The starting design is an antibody Fv directed at a WH1 domain-containing protein from flowering plants (Mesangiospermae); the target sequence may be just one domain of it.

Target: MPPPPPTNGGKLTPNLAMDAEGTRLLNLTVLQRLDPAVEDILITAAHVTLYDFNIDLNQWSRKDVEGSLFVVKRNTQPRFQFIVMNRRNTDNLVEDLLSDFEYELQPPYLLYRNAAQEVNGIWFYNQQDCDAVANLFGRILNAYARVPPKAKVPSTKRFFSPRLYMGVVLIDLC

Starting design: VH: EVQLQQSGPELEKPGASVKISCKASGYTLGIFIFNWVKQSNGKSLEWIGNISNANGKTSYNQKFKGRATLTVDKSSSTAYMQLKSLTSEDSAVYYCARTLGPTYALTYWGQGTTLTVSS VL: DIQMTQSPASLSASVGETVTITCRASKNIDDELAWYQQKQGKSPQLLVYNADNLAEGVPSRFSGSGSGTQFSLKINSLQPEDFGSYYCQHLYDVPYTFGGGTKLEIK

Structure prediction before any mutation:
């Protein structure tokens, strides 16, 4: 059996440091184990802390949610979510990014109203992550606004997803 | 761009009432708390109270409760502070401001409204 | 009501100096304290929230510290634009009272 050929003339130092794409793929694998419908990670914020707002009391409280935030594309409905992989306990945060999702940027905070009409705030340790996530939310929501109002779903529609213009746009951007 | 635009200067007599407005723009969520702050003699700052744009709920500094009334017009994102039974001690600059998310710290401030009360 | 005792009331310093302003709360307010800068004829601007977090756009020469009842704002290597008035404010419970202010003047 012949020996494998030399790869680098004998002077190499292995480049074993994981690059950003390798890290993204590892994280994607972890997320897919938790939710097999996750197709891709669109953006990552390394460290966030969550707050909830009680409208009746005009009070914010710290949520027991802190960790890495991932905006993901899914292969079934809802097509877009963000997920905080919680370091505080086993209960991860999962929020749907639907067409009626509302948010407001107040750096280093991003405030939002979820599908259940709850108001939360996200504190970003890295200000650049706050801006990047908010920008992506805007692009996702704008893609919903561009879906043709009369896009046809066949009469057997319960077997087909609606045609999502935003999915095509996001693939092109990536 | 988040902006708080206050109504212009006011000149009043003792015993009168005044209503100062603060219009917010550049918001999409509509969940924010207007705060009102009095600055006397260009130095002393006093928190008057706050009001939620979402539901009109108020909190007052007890010093101003009964004399100051905070209201909001949700459809125009405009807050109002009415101050009645004016005295010369009410001569000051009045600011509206809004909080930085969960911190309650005041990150955006209006330009201020000068009130002069003189006989 | 929680009283905020801010000191000094005024301070003269030269460009390049380091200064420290303090606030003492009459009861424990945890880390719920903010610092503001106000330049002559302008609205206040947030510098520090939660005692030690810099607001967006605030230079790193500013730093806040403290918890409980004792708080400080430190300005390293003063610049000409740092002269003005400084205020602390607690945010622990209503009413959210301010300190008496510190006027920082160029020497």
């Amino acid at each position: 059996m012949p020996p494998p050929p030399p790869t680098n003339g004998g002077k190499l130092t292995p480049n074993l440091a994981m690059d950003a794409e390798g890290t993204r793929l590892l994280n994607l694998t972890v997320l897919q184990r938790l939710d097999p419908a996750v197709e891709d990670i669109l953006i990552t914020a390394a460290h966030v802390t969550l707050y909830d707002f009680n409208i009746d009391l005009n009070q914010w409280s710290r949520k027991d949610v802190e960790g890495s935030l991932f905006v993901v594309k899914r292969n079934t409905q809802p097509r877009f979510q963000f997920i905080v992989m919680n370091r505080r306990n086993t209960d991860n945060l999962v929020e749907d990014l639907l067409s009626d999702f509302e948010y407001e940027l107040q750096p280093p905070y991003l405030l939002y109203r979820n599908a259940a009409q709850e108001v939360n705030g996200i504190w970003f340790y890295n200000q650049q992550d706050c801006d990047a996530v908010a920008n992506l939310f805007g692009r996702i929501l704008n893609a919903y606004a561009r879906v043709p109002p009369k896009a046809k779903v066949p009469s057997t529609k319960r077997f087909f997803s609606p045609r999502l213009y935003m999915g095509v746009v996001l693939i092109d951007l990536c | 761009e988040v902006q708080l635009q206050q109504s212009g200067p006011e000149l009043e007599k003792p015993g009168a009432s005044v209503k100062i407005s603060c219009k917010a723009s550049g918001y999409t969520l509509g969940i924010f708390i207007f705060n009102w702050v009095k600055q006397s003699n260009g130095k002393s700052l006093e928190w008057i109270g706050n009001i939620s744009n979402a539901n009109g709920k108020t909190s007052y500094n007890q010093k101003f409760k009964g004399r100051a009334t905070l209201t909001v017009d949700k459809s125009s994102s405009t807050a109002y502070m009415q101050l009645k039974s004016l005295t010369s001690e009410d001569s000051a600059v009045y600011y509206c401001a809004r909080t930085l998310g969960p911190t309650y710290a005041l990150t955006y401030w209006g330009q201020g409204t000068t009130l002069t009360v003189s006989s | 009501d929680i009283q905020m005792t801010q000191s000094p009331a005024s301070l003269s310093a030269s460009v390049g100096e380091t200064v420290t302003i303090t606030c003492r709360a009459s009861k424990n307010i945890d880390d719920e304290l903010a610092w503001y800068q106000q330049k002559q004829g302008k609205s206040p601007q947030l510098l520090v929230y939660n005692a030690d977090n810099l607001a967006e756009g605030v230079p790193s020469r500013f730093s806040g510290s403290g918890s409980g009842t004792q708080f400080s704002l430190k300005i390293n290597s003063l610049q000409p634009e740092d002269f003005g008035s400084y205020y602390c404010q607690h945010l622990y419970d209503v009413p959210y009272t301010f300190g008496g202010g510190t006027k920082l003047e160029i020497k």

Numbering runs sequentially along each chain rather than following an antibody scheme. Binder residues are labelled heavy or light, and unlabelled residues are the target's. All structures and binding effects here are predicted by computation, not measured at the bench.

In CDR-H1, heavy Leu29 lies against the strand residues Glu102 to Glu104, Leu111 and Tyr112. CDR-H2 meets Ile55 and Asn58. CDR-H3 covers Tyr51, Trp60, Gln106 and Tyr109, with a salt bridge from heavy Arg98 to Glu104. Light Tyr49, in the framework, and light Glu56, in CDR-L2, reach the loop at Pro107 and Pro108.

Each trial is compared with the reference, the best design so far, which stays in place unless a variant is carried forward.

## Trial 1

The swaps are heavy isoleucine 31 to valine, alanine 54 to valine and leucine 100 to phenylalanine. The old residues respectively pack on Val119, graze Ile55, and rest on Gln106 and Tyr109.

Together they are predicted to stabilize the complex, and the variant becomes the reference. Both valines reach Phe53, while heavy Phe100 adds Glu104, Leu105 and Leu111. Broader nonpolar packing probably outweighs the loss of heavy Ile33's contact with Phe53 and heavy Gly101's hydrogen bond to Gln106.

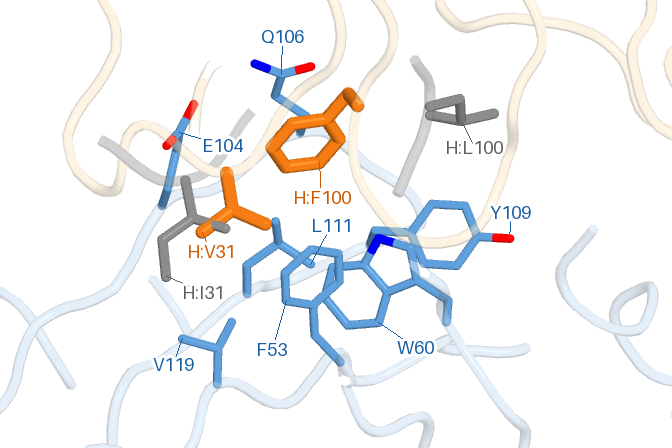
Heavy leucine 100 to phenylalanine and isoleucine 31 to valine near Phe53, Tyr109 and Leu111, with old side chains gray, new ones orange and target residues blue. These views use one predicted model apiece and draw its polar contacts as dashes; a bond that most other predictions lack is treated as absent in the text.

## Trial 2

Heavy leucine 29 to glutamate comes with light tyrosine 49 to arginine and asparagine 50 to serine. The leucine packs on Glu102, Glu104, Leu111, Tyr112 and Arg113, and its backbone hydrogen-bonds to Glu104. Both light residues brush Tyr109.

The set is predicted to destabilize the complex severely, leaving no reliable pose. A carboxylate between Glu102 and Glu104 would plausibly be repelled, though the light swaps may contribute.

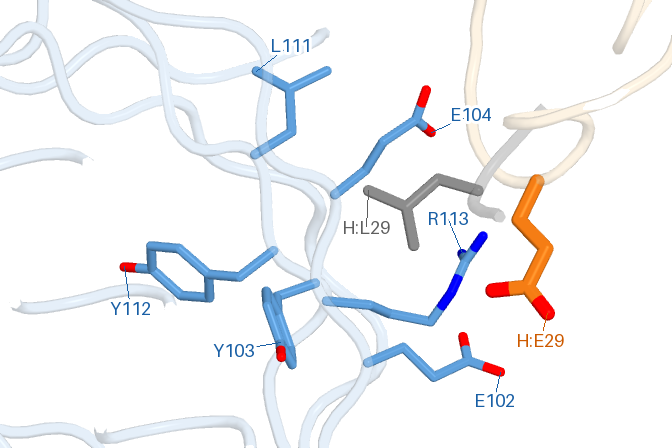
Heavy leucine 29 to glutamate, overlaid on the reference pose beside Glu102, Glu104 and Leu111.

## Trial 3

This trial changes heavy proline 102 to alanine, light tyrosine 49 to alanine and light leucine 91 to threonine. The proline sits against Tyr51, Trp60 and Tyr109; the tyrosine skims Pro108, Tyr109 and Trp123; the leucine has no consistent target contact.

Strong destabilization is predicted, and the binder's placement becomes uncertain. Proline both stiffens a loop and stacks well on aromatic rings, so alanine may give up both benefits.

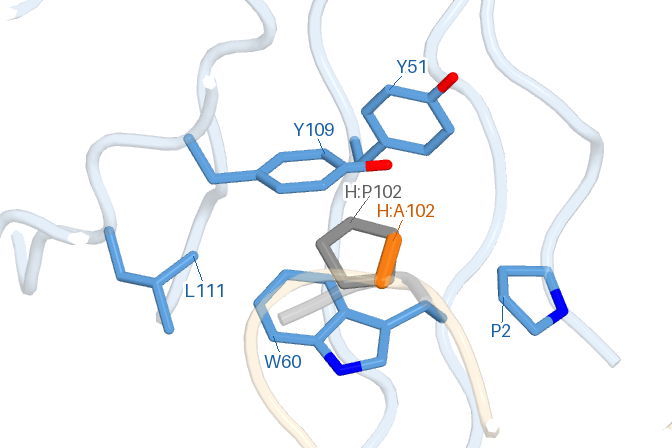
Heavy proline 102 to alanine, overlaid on the reference pose near Tyr51, Trp60 and Tyr109.

## Trial 4

The swaps are heavy phenylalanine 100 to tyrosine, heavy threonine 103 to leucine and light tyrosine 96 to arginine. The phenylalanine spans Glu104 to Gln106, Tyr109 and Leu111, the threonine meets Tyr109, and the light tyrosine makes no lasting contact.

The combination is predicted to destabilize the complex greatly. Heavy Tyr100 keeps only Gln106 and hydrogen-bonds to the Pro107 backbone, suggesting that its hydroxyl draws the ring off the nonpolar patch. Heavy Leu103 still packs on Tyr109, and light Arg96 stays clear of the target.

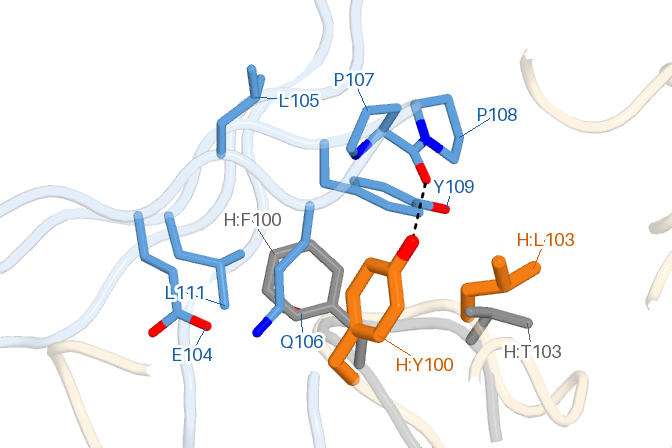
Heavy phenylalanine 100 to tyrosine and threonine 103 to leucine near Gln106, Pro107 and Tyr109.

## Trial 5

Heavy phenylalanine 100 to leucine alters the residue spanning Glu104 to Gln106, Tyr109 and Leu111, while heavy tyrosine 104 to aspartate replaces a ring resting on Trp60.

This pair is predicted to destabilize the complex. The leucine reaches only Gln106 and Tyr109, and the aspartate holds no contact. Heavy Thr103 also leaves Tyr109, and light Glu56 leaves Pro107. Thinner packing is the likely cause.

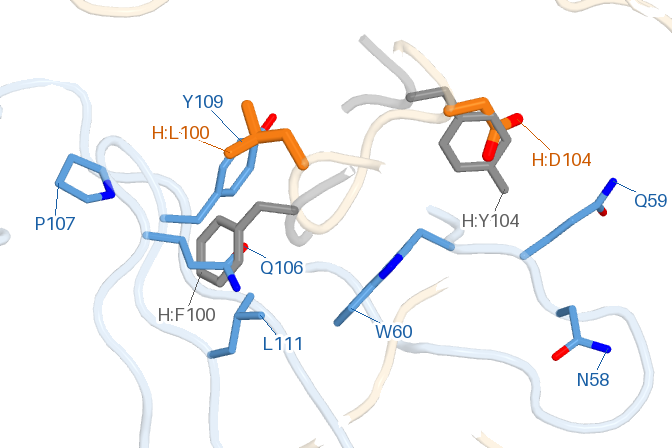
Heavy phenylalanine 100 to leucine and tyrosine 104 to aspartate near Trp60, Gln106 and Tyr109.

## Trial 6

Heavy leucine 29 to isoleucine, heavy tyrosine 108 to proline and light tyrosine 49 to tryptophan are combined. The leucine lies on the strands around Glu104 and Leu111, the heavy tyrosine hydrogen-bonds to Gln106, and the light tyrosine grazes the Pro108 region.

The swaps are predicted to destabilize the complex, and the pose shifts. Heavy Ile29 trades Arg113 for Tyr103 and Val119, and light Trp49 packs on Pro108 and Tyr109. However, heavy Pro108 loses the hydrogen bond, heavy Val54 leaves Phe53 and heavy Phe100 leaves Glu104. These losses seem to outweigh new contacts there and elsewhere.

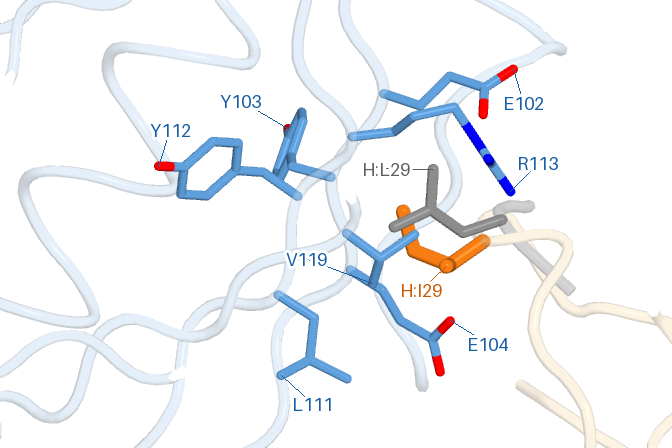
Heavy leucine 29 to isoleucine near Tyr103, Leu111 and Val119, with the old binder overlaid on the new pose.

## Trial 7

Heavy leucine 29 to phenylalanine is paired with heavy glycine 101 to arginine. The leucine packs around Glu104 and Leu111, and the glycine's backbone hydrogen-bonds to Trp60.

The prediction is a large destabilization, with no dependable pose. The swaps are not separated, but a long, charged side chain may find no room where glycine approaches Trp60 so closely.

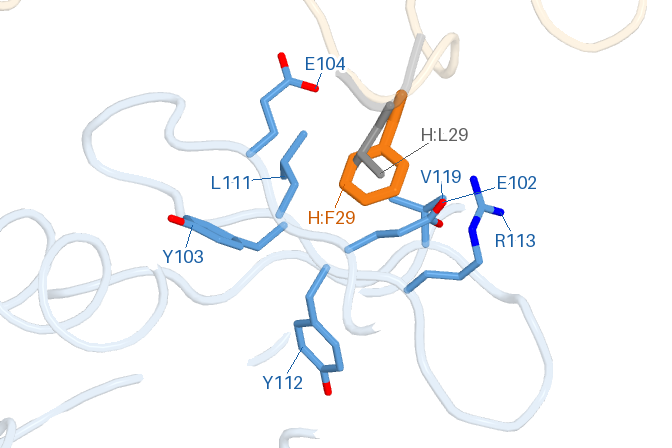
Heavy leucine 29 to phenylalanine beside Glu104, Leu111 and Tyr112.

## Trial 8

The swaps are heavy proline 102 to tryptophan and light tyrosine 96 to tryptophan. The proline nestles among Tyr51, Trp60 and Tyr109, while the tyrosine has no stable target contact.

They are predicted to destabilize the complex sharply, and no convincing pose emerges. An indole may be too large for the proline's niche, although the light swap could also disturb the binder itself.

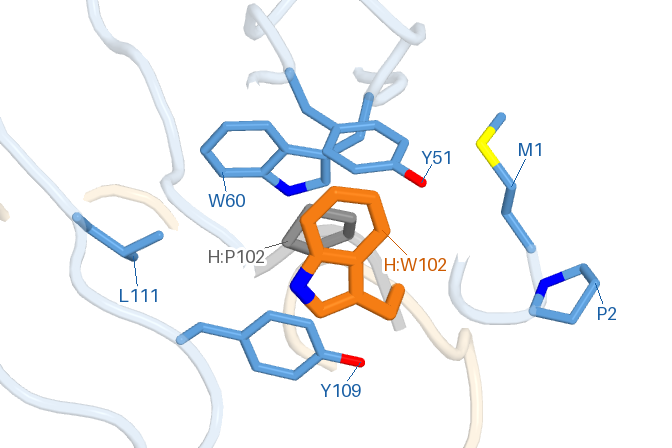
Heavy proline 102 to tryptophan among Tyr51, Trp60 and Tyr109.

## Trial 9

This trial combines heavy leucine 29 to aspartate, proline 102 to tyrosine and tyrosine 104 to isoleucine. The leucine contacts the strands bearing Glu102 and Leu111, the proline meets Tyr51, Trp60 and Tyr109, and the tyrosine leans on Trp60.

A major destabilization is predicted, with the pose unresolved. Either an acid near the target's glutamates or the loss of the compact proline could account for it.

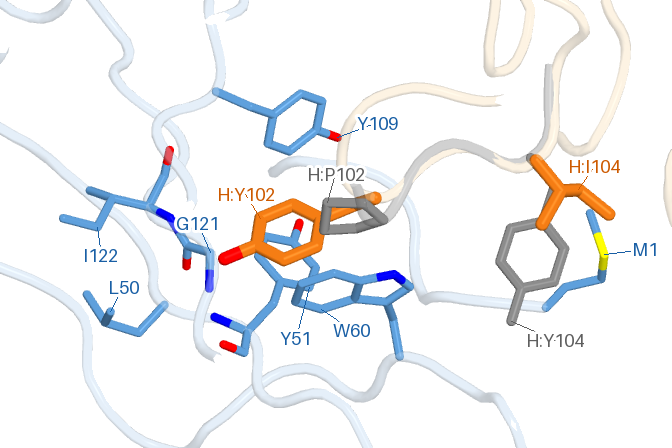
Heavy proline 102 to tyrosine and tyrosine 104 to isoleucine, overlaid on the reference pose near Tyr51, Trp60 and Tyr109.

## Trial 10

Heavy valine 31 to threonine, serine 52 to alanine and phenylalanine 100 to leucine join light leucine 91 to tyrosine. The valine packs on Phe53 and Val119, the serine hydrogen-bonds to Asn58, and the phenylalanine covers the patch around Tyr109 and Leu111. The light leucine makes no regular contact.

The set is predicted to destabilize the complex. The threonine keeps both partners, the alanine packs on Asn58, the light tyrosine adds no contact, and heavy Gly101 regains its bond to Gln106. Heavy Leu100 merely grazes Gln106 and Pro107, again pointing to the missing ring.

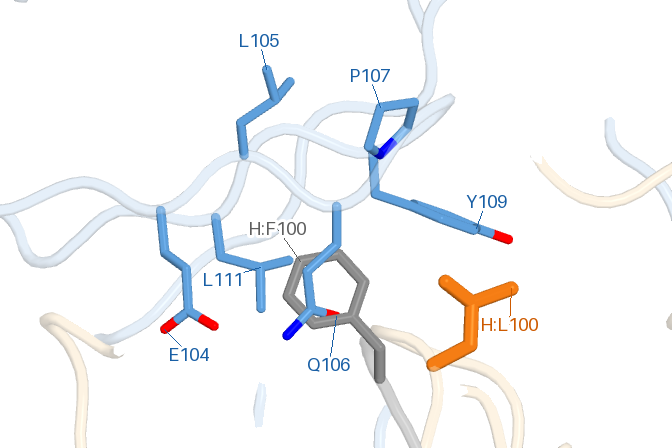
Heavy phenylalanine 100 to leucine near Gln106, Pro107 and Tyr109.

## Trial 11

The swaps are heavy threonine 28 to asparagine, leucine 29 to tryptophan and phenylalanine 100 to leucine, plus light leucine 91 to methionine. The first two residues make backbone hydrogen bonds to Glu104, and the second and third both pack on it and Leu111. The light leucine has no steady partner.

These are predicted to destabilize the complex markedly, and no trustworthy pose remains. Tryptophan may overfill its site just as leucine underfills the neighboring one.

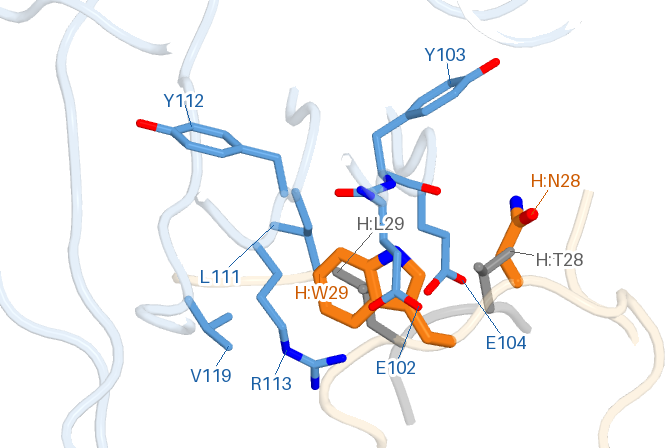
Heavy leucine 29 to tryptophan and threonine 28 to asparagine near Glu104, Leu111 and Tyr112.

## Trial 12

Heavy serine 52 to glycine replaces a residue hydrogen-bonded to Asn58, and heavy threonine 103 to asparagine replaces one packed on Tyr109.

The pair is predicted to stabilize the complex and is carried forward. The glycine only brushes Asn58, and the asparagine keeps Tyr109. Nearby, heavy Val31 gains Trp60, while heavy Asn55 packs on Asn58 and hydrogen-bonds to the Asp56 backbone. Removing the serine side chain may let these loops settle closer.

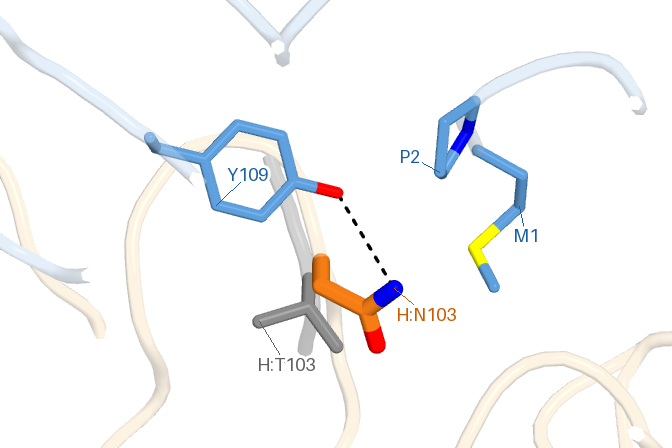
Heavy threonine 103 to asparagine beside Tyr109.

## Trial 13

Heavy valine 31 to phenylalanine, phenylalanine 100 to isoleucine and proline 102 to leucine are tried together. The valine touches Phe53, Trp60 and Val119; the phenylalanine now rests on Tyr109; the proline meets Tyr51, Trp60 and Tyr109.

The complex is predicted to be far less stable, with no clear pose. All the new residues are hydrophobic, so poor shape fit is a likelier cause than polarity.

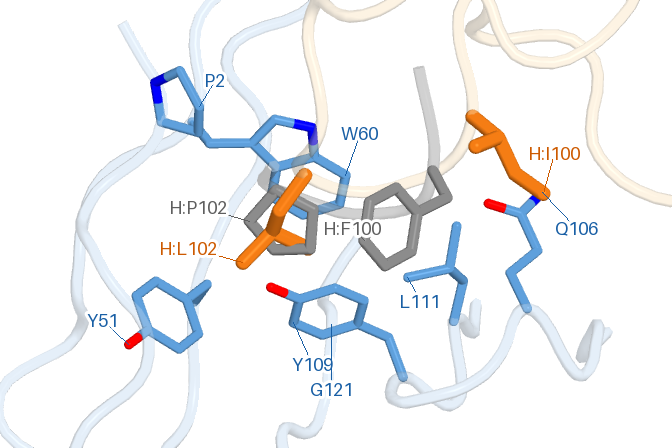
Heavy proline 102 to leucine and phenylalanine 100 to isoleucine near Tyr51, Trp60 and Tyr109.

## Trial 14

Heavy threonine 28 to isoleucine, leucine 29 to phenylalanine and isoleucine 33 to lysine accompany light glutamate 56 to threonine. The first two residues pack on Glu104 and bond to it through their backbones, with the leucine also covering Glu102 and Leu111 to Arg113. The isoleucine skims Asn58, and the glutamate rests on Pro107.

This set is predicted to stabilize the complex and becomes the reference. The Glu104 bonds persist, heavy Phe29 adds Tyr103 and Val119, and light Thr56 hydrogen-bonds to Gln127. The lysine still only skims Asn58. New backbone bonds link heavy Val31 to Trp60 and heavy Asn53 and Val54 to Asn58, though heavy Asn55 loses its bond to Ile55. The gain may be shared, and phenylalanine's fit here suggests that arginine was the problem in trial 7.

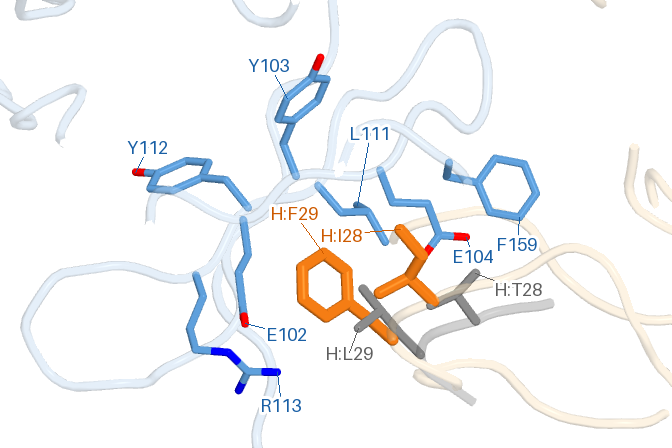
Heavy leucine 29 to phenylalanine and threonine 28 to isoleucine near Tyr103, Glu104 and Leu111.

## Trial 15

The swaps are heavy lysine 33 to leucine, heavy glycine 101 to phenylalanine and light tyrosine 49 to methionine. The lysine grazes Asn58, the glycine's backbone bonds to Trp60 and Gln106, and the tyrosine packs on Pro108 and hydrogen-bonds to Trp123.

They are predicted to destabilize the complex greatly, leaving the pose in doubt. A ring in place of glycine probably crowds the contact, and methionine lacks the tyrosine's hydroxyl.

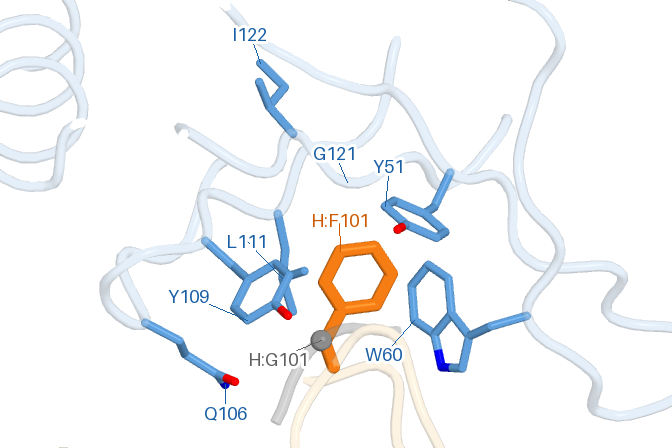
Heavy glycine 101 to phenylalanine near Trp60, Gln106 and Tyr109.

## Trial 16

Heavy lysine 57, heavy glycine 101 and light tyrosine 49 each change to arginine. The lysine brushes Leu57, the glycine bonds to Trp60 and Gln106, and the tyrosine engages Pro108 and Trp123.

Severe destabilization is predicted, without a credible pose. Crowding at heavy 101 would fit both earlier replacements of this glycine, though losing the light tyrosine may also matter.

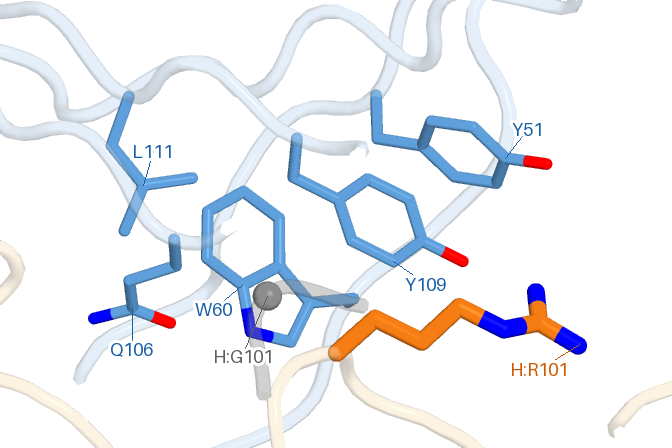
Heavy glycine 101 to arginine, overlaid on the reference pose near Trp60, Gln106 and Tyr109.

## Trial 17

Heavy glycine 26 to methionine and tyrosine 104 to proline come with light valine 94 to aspartate. The tyrosine by now only grazes Gln59, and the others have no persistent target contact.

The swaps are predicted to stabilize the complex and are kept. The methionine brushes Glu104, while the proline and aspartate stay off the target. Heavy Phe100 regains Glu104, Leu105 and Gln106, but hydrogen bonds to Gln106, Tyr109 and Gln127 lapse. The new residues' own contacts do not explain the gain; proline may help shape CDR-H3.

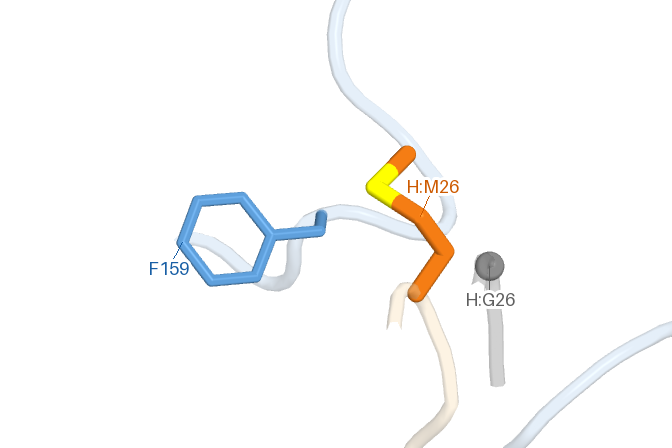
Heavy glycine 26 to methionine, shown with Phe159.

## What the target favors

The best design carries the swaps from trials 1, 12, 14 and 17. It is predicted to form a far more stable complex than the start, with a confidently modelled interface.

Final design: VH: EVQLQQSGPELEKPGASVKISCKASMYIFGVFKFNWVKQSNGKSLEWIGNIGNVNGKTSYNQKFKGRATLTVDKSSSTAYMQLKSLTSEDSAVYYCARTFGPNPALTYWGQGTTLTVSS VL: DIQMTQSPASLSASVGETVTITCRASKNIDDELAWYQQKQGKSPQLLVYNADNLATGVPSRFSGSGSGTQFSLKINSLQPEDFGSYYCQHLYDDPYTFGGGTKLEIK

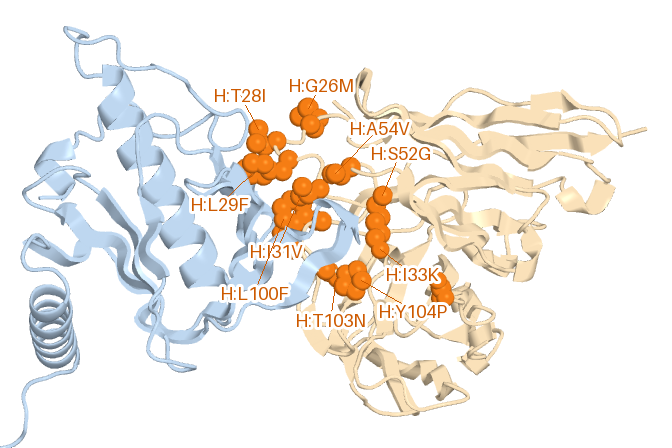
The final complex, with the target pale blue, the binder pale orange and side chains that differ from the start as orange spheres.

The predictions favor phenylalanine at heavy 29 and heavy 100, covering the strands around Glu104 and Leu111, and glycine and proline at heavy 101 and 102 against Trp60, Tyr51 and Tyr109. Valines at heavy 31 and 54 suit Phe53, glycine at heavy 52 may allow a closer approach, and backbone hydrogen bonds secure Glu104, Asn58 and Trp60. At the edge, tyrosines at heavy 108 and light 49 meet Gln106 and Pro108, and light Thr56 bonds to the Pro107 backbone.

Because swaps always come in groups, each preference is an inference. The predictions disfavor acids or tryptophan at heavy 29, aliphatic residues or tyrosine at heavy 100, bulk at heavy 101, and replacing heavy Pro102 or light Tyr49.